User: The target is prefoldin subunit alpha from the TACK group, and the binder is an antibody Fv. How does the starting design sit on it?

Target: MSTEIHTYKTASELVKELDDEISRIKSLLGDYLRRLDEVRVKLEKMKKTQEALTKLTGGKVTGIKASQDSQVLDLMGLRVVVNASPEEEASTLEESIKTLQDKLNTLQRVRKALEPLSTLEEAGTSITVVKNDGIPTKILLKL

Starting design: VH: QVQLVQSGAEVKKPGASVKVSCKAFGYTFTSYLIHWVRQAPGQGLEWVGWINANSGETNYAQKFQGRVTMTRDTSISTAYMELSRLRSDDTAVYYCARSLTYFQPMDIWGQGTMVTVSS VL: DIQMTQSPSSVSASVGDRVTIACRASESIDFALNWYQQRPGKAPQLLIYAAKHLKSGVPSRFSGSGSGTDFTLTINSLQPEDFATYYCQQSDTEPFTFGGGTKLEIK

Modelled complex:
Amino acid sequence: MSTEIHTYKTASELVKELDDEISRIKSLLGDYLRRLDEVRVKLEKMKKTQEALTKLTGGKVTGIKASQDSQVLDLMGLRVVVNASPEEEASTLEESIKTLQDKLNTLQRVRKALEPLSTLEEAGTSITVVKNDGIPTKILLKL
Amino acid sequence: QVQLVQSGAEVKKPGASVKVSCKAFGYTFTSYLIHWVRQAPGQGLEWVGWINANSGETNYAQKFQGRVTMTRDTSISTAYMELSRLRSDDTAVYYCARSLTYFQPMDIWGQGTMVTVSS
Amino acid sequence: DIQMTQSPSSVSASVGDRVTIACRASESIDFALNWYQQRPGKAPQLLIYAAKHLKSGVPSRFSGSGSGTDFTLTINSLQPEDFATYYCQQSDTEPFTFGGGTKLEIK
């Protein structure tokens, strides 16, 4: 958890910075969604290969071991997954997408709540924002 | 296989309520949102709202606020949409569809449930 | 509410043709634009997400482009199975809204 304090001369400056962060997170979500779709394509192909081999062997071979077994290590509280399966990769992407979407949703709600402040363009206005993990949680207005 | 299977067609009178079900197969039901989208005969698609299958949190389009209730039963991987005080212009096919989370595409759709409201 | 305007409302085309469908948002939705295909009597199916990315299993003759307010779906070399209704949908801002649809017909 990181706490930062930022001071802005205008509401426009604050809103611009928030809009830039929102845009960055939207771009990252798009990238992760594309990667998730690619992993799901891999899973579909593996399923089709397994079905074909099952037919070729008359049911004698089921369940293909495509690679080395996946291993999970605990490295001082850090979870390390060796030779992650496509299923593990997909699950990891799904969790990351949900986390980023939750952050995006929170930032967008803050952005909406700040709409009345966007009219404060006068010189001498001071806006101090307390951010926790990049999310505004407290605003101090000096008018 | 990942799919959503909906309850059968309903015929209702104006003023009644209807409850449509949507059962999930082949994926972790509680990991996704379930959206409801309707389509009047010969018309386009209209978003009704979503339910978070895990938390039960809902969000409804303003047009339906006060008339729609979305629920789910995680023990049978089923989402429900109930629409009350039905009118003839509620006649539509009602689809459920899943998305991974907020603002994400609806990647799997149910087959639809025709709801007819007529006197 | 963000209004989504599709044009044209219908297109008559032949197998092998190139078809372009436009979708315009009333305000910027960045890349949060999805395309769905609905065959007669069937549920919609996701075709394109994030304006330009094909859902897995969608043929490469489909493509999407655009950002902000102006978006395009293109189908190169139409096939018989492509005769359907196409909907754009914004997922930037609730309520999520759909375009009016474009019916793609033979001939």

Model: It has no reliably predicted placement. Every structure and binding outcome here is computed, with no affinity measurement behind it. Numbering runs sequentially along each chain, without an antibody numbering scheme.

User: What is the expected binding outcome of heavy Q104A, in CDR-H3?

Model: The uncertain starting pose leaves the glutamine's contacts unknown. Binding probably improves greatly, making this variant the current lead. The Fv now takes a definite position, with alanine against target L33. This spot likely suits a small nonpolar group better than a long polar one.

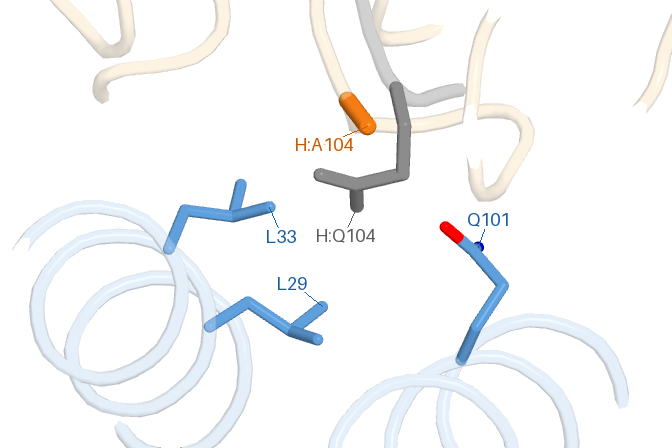
Heavy Q104A is shown with the old side chain gray, the new one orange, and target L29, L33 and Q101 blue. These views use one predicted model apiece and draw its polar contacts as dashes; some don't hold up in repeat predictions, and the text doesn't count them.

User: Light Y49, in the framework, rests against target L33 and R34. Give me a call on Y49K: keep, cut, or indifferent?

Model: Cut; predicted binding worsens sharply, and the pose becomes uncertain. Lysine gives up the aromatic surface and would bring a positive charge near target R34, either of which could hurt.

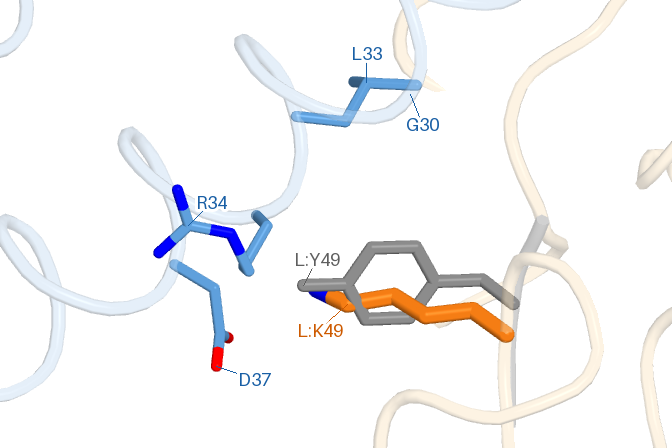
Light Y49K is shown with target G30, L33, R34 and D37.

User: Light H53, in CDR-L2, touches target G30 and R34. If the H53W variant were made, would it lose grip?

Model: No, its predicted grip stays about the same, so histidine remains. Tryptophan touches target R34 but not G30, and its larger ring apparently adds nothing useful.

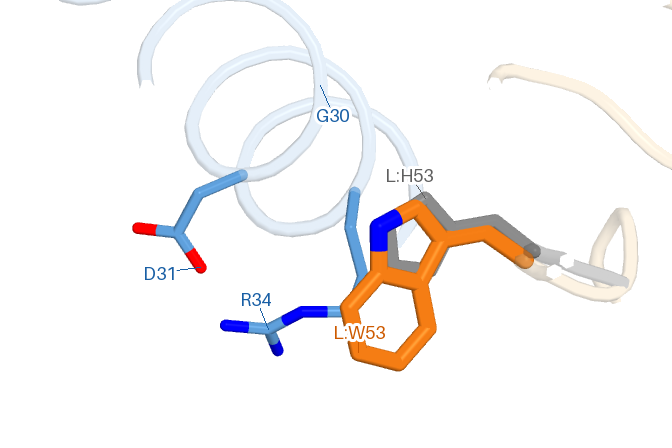
Light H53W appears beside target G30, D31 and R34.

User: Heavy Y102, in CDR-H3, lies against target Q101 and N105, and its backbone hydrogen-bonds to Q101. What is expected of Y102P?

Model: Probably improved binding, and this becomes the current lead. Proline still meets target Q101, though the hydrogen bond and N105 contact disappear. Those contacts don't explain the gain; shedding the bulky ring may help the loop settle.

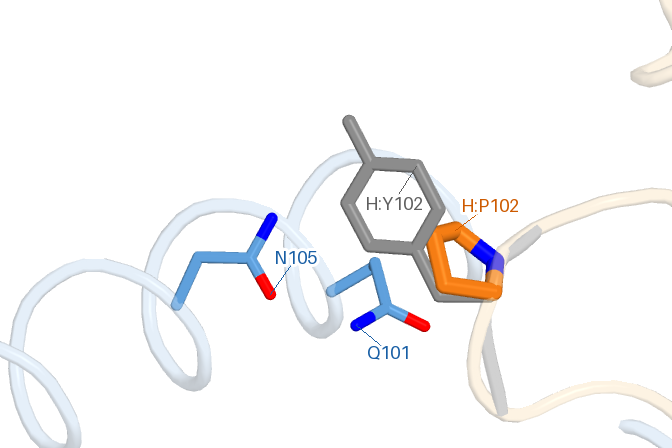
Heavy Y102P is drawn with target Q101 and N105.

User: Light Y49 now hydrogen-bonds to the backbone of target R34, besides touching L33 and R34. Keep, cut, or indifferent on Y49W?

Model: Cut; modelled binding worsens. Tryptophan retains the packing and reaches target D37, but the hydrogen bond goes, as does the salt bridge from light K55 to target D37. The larger ring seems to disrupt these polar pairings.

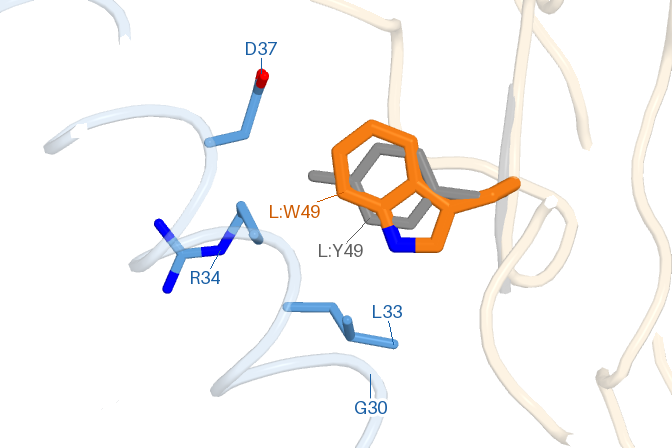
Light Y49W appears with target G30, L33, R34 and D37.

User: Light S56, in CDR-L2, hydrogen-bonds to target D37 through both backbone and side chain. Would S56Q loosen the grip?

Model: No, the computed grip is much the same, and serine stays. Glutamine preserves the backbone bond and trades the other for packing against target D37 and V41, apparently an even exchange.

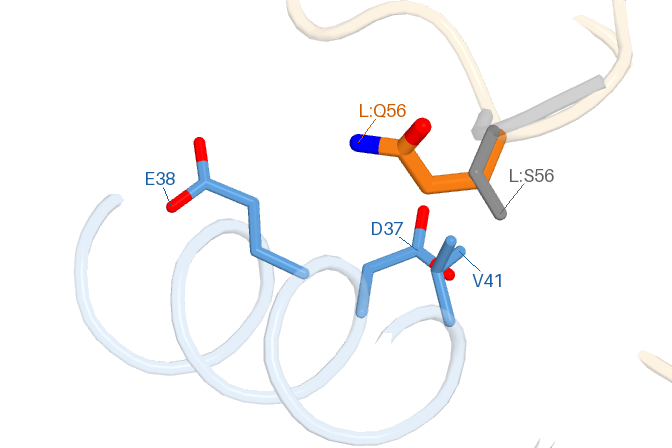
Light S56Q is shown near target D37, E38 and V41.

User: Heavy P102 sits against target Q101. What outcome is expected for P102A?

Model: Probably unchanged binding, so the current lead retains proline. Alanine only grazes target Q101 yet does as well, suggesting that the earlier gain owes more to removing tyrosine than to proline's rigidity.

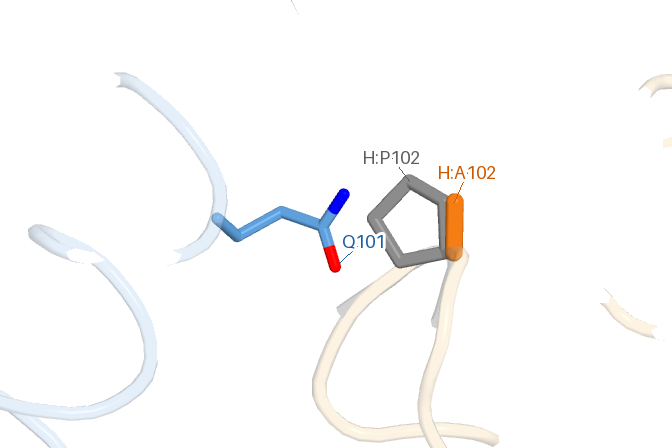
Heavy P102A is drawn beside target Q101.

User: Back at light H53, against target G30 and R34, what is your call on H53L?

Model: Indifferent; predicted binding is flat, and histidine stays. Leucine touches the same residues. With histidine, tryptophan and leucine all comparable, this position looks tolerant of both size and polarity.

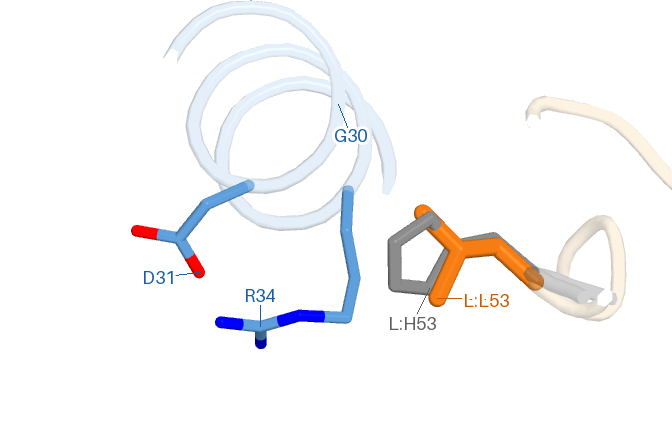
Light H53L appears with target G30, D31 and R34.

User: Light F31, in CDR-L1, leans on target S27. Would the F31H variant lose grip?

Model: No, its modelled grip holds about level, and the substitution isn't carried forward. Histidine just brushes target S27, while heavy T101 loses contact with target I97. Neither contact appears decisive.

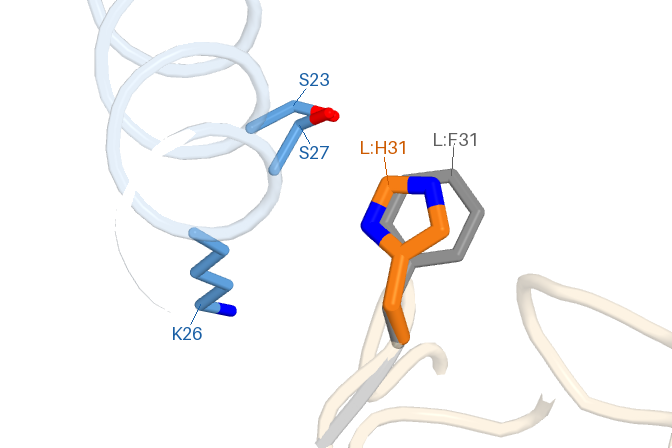
Light F31H is shown with target S23, K26 and S27.

User: Light D92, in CDR-L3, forms a salt bridge with target K26. What is the expected outcome of D92G?

Model: Probably unchanged binding, leaving aspartate in place. Glycine loses the bridge, but its backbone hydrogen-bonds to target Q108, which may compensate.

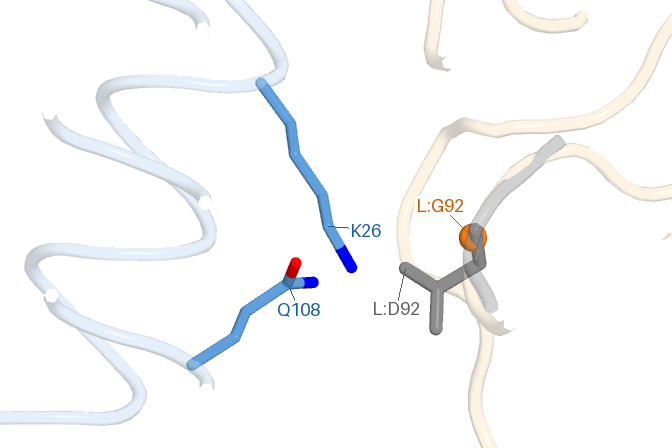
Light D92G is drawn with target K26 and Q108.

User: Heavy T101, in CDR-H3, nestles against target I97, K98 and Q101 and hydrogen-bonds to Q101. Keep, cut, or indifferent on T101W?

Model: Cut; predicted binding is far worse, and no dependable pose remains. Tryptophan is probably too large to fit against this helix, and it lacks threonine's hydroxyl.

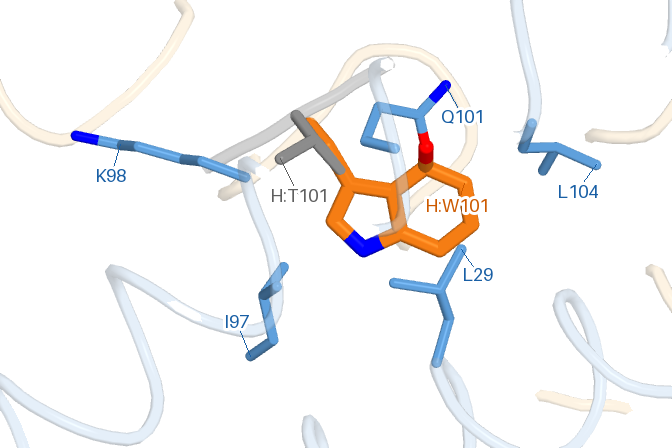
Heavy T101W appears among target L29, I97, K98, Q101 and L104.

User: Heavy A104 contacts target L33. If the A104I variant were made, would it lose grip?

Model: Yes, its predicted grip loosens greatly, so alanine stays. Isoleucine reaches target I97 as well as L33, but its neighbours shift. Heavy T101 loses target I97, heavy P102 loses target Q101, and heavy F103 leaves target K26 for Q101 and N105. The branched side chain likely displaces the loop. Since glutamine also fares poorly, small size seems to matter more than hydrophobicity.

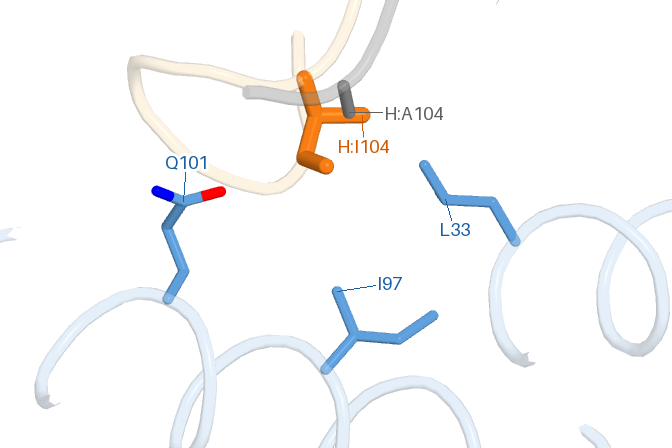
Heavy A104I is shown with target L33, I97 and Q101.

User: Heavy Y32, in CDR-H1, hydrogen-bonds to target R40. What should I expect from Y32V?

Model: Probably unchanged binding, and tyrosine is retained. Valine makes no consistent contact with the target, so that hydrogen bond seems to contribute little.

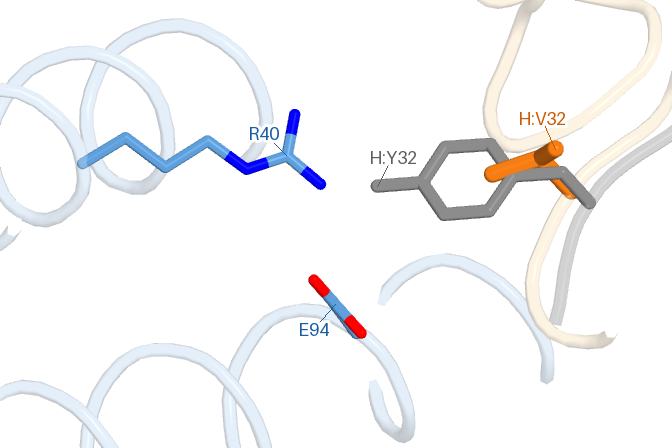
Heavy Y32V is drawn with target R40 and E94.

User: Light A50, in CDR-L2, only skims target G30. What is your call on A50N?

Model: Cut; computed binding worsens. Asparagine makes glancing contact with target G30 and L33, while light Y49 loses its bond to the target R34 backbone and light H53 comes off target G30. The extra bulk may nudge these neighbours away from the helix.

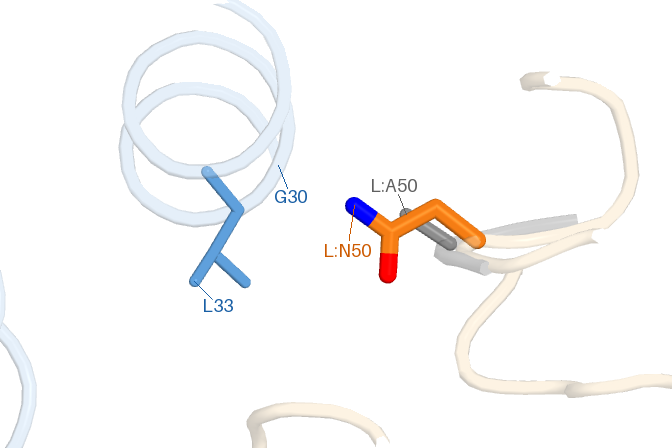
Light A50N appears beside target G30 and L33.

User: In the current lead, light F31 still rests on target S27. Would F31I cost it grip?

Model: No, its grip is predicted to tighten, and this variant becomes the current lead. Isoleucine lies against target K26 instead, although light D30 loses its salt bridge to that lysine. A branched aliphatic group may fit the lysine's hydrocarbon stretch better than the rings of phenylalanine or histidine.

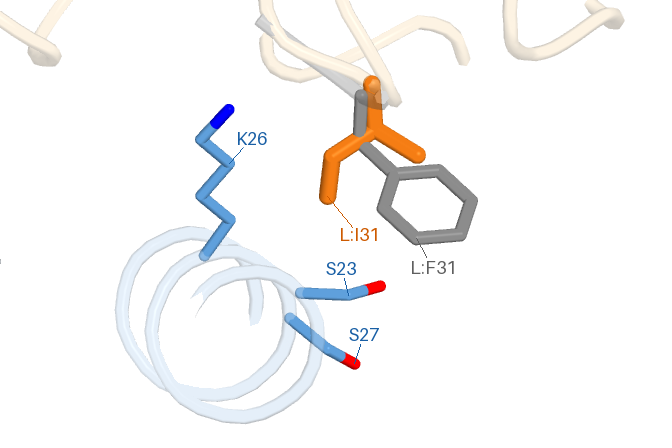
Light F31I is shown with target S23, K26 and S27.

User: Which design is best overall?

Model: The variant combining heavy Q104A/Y102P with light F31I. It is predicted to bind far better than the start, with a confidently modelled interface.

Its sequence: VH: QVQLVQSGAEVKKPGASVKVSCKAFGYTFTSYLIHWVRQAPGQGLEWVGWINANSGETNYAQKFQGRVTMTRDTSISTAYMELSRLRSDDTAVYYCARSLTPFAPMDIWGQGTMVTVSS VL: DIQMTQSPSSVSASVGDRVTIACRASESIDIALNWYQQRPGKAPQLLIYAAKHLKSGVPSRFSGSGSGTDFTLTINSLQPEDFATYYCQQSDTEPFTFGGGTKLEIK

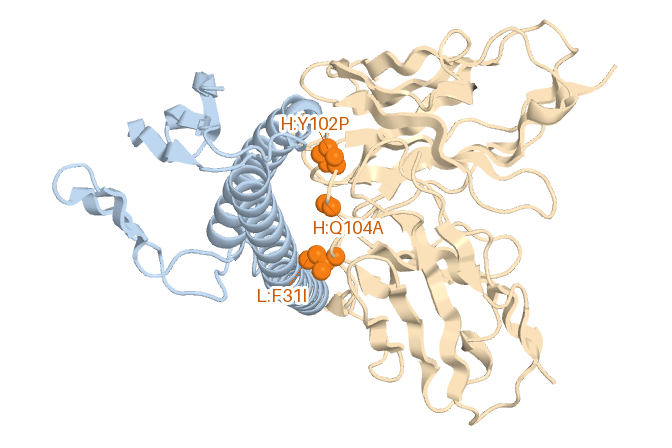
The whole final complex shows the target in pale blue and the binder in pale orange, with side chains that differ from the start as orange spheres.

User: What does this target want from a binder?

Model: The predictions favor a CDR-H3 that fits closely against the target's helices. That means tiny alanine at heavy 104 against target L33, compact, hydrogen-bonding threonine at heavy 101, and proline or alanine at heavy 102. Heavy L100 covers target E94, I97 and K98, while heavy F103 covers target K26, L29 and L33, though no substitution tests either.

On the light chain, they favor tyrosine at 49 for packing and bonding to the target R34 backbone, small alanine at 50, and aliphatic isoleucine at 31. Modelled salt bridges join light K55 to target D37, heavy D107 to target R40, and light D92 to target K26, although the last appears replaceable. Light 53, light 56 and heavy 32 also tolerate the substitutions tried.

The predictions argue against bulk at heavy 101, 102 and 104, a larger side chain at light 50, and lysine or tryptophan at light 49. A side chain that reaches more of the target can still weaken predicted binding when its neighbours lose their own contacts.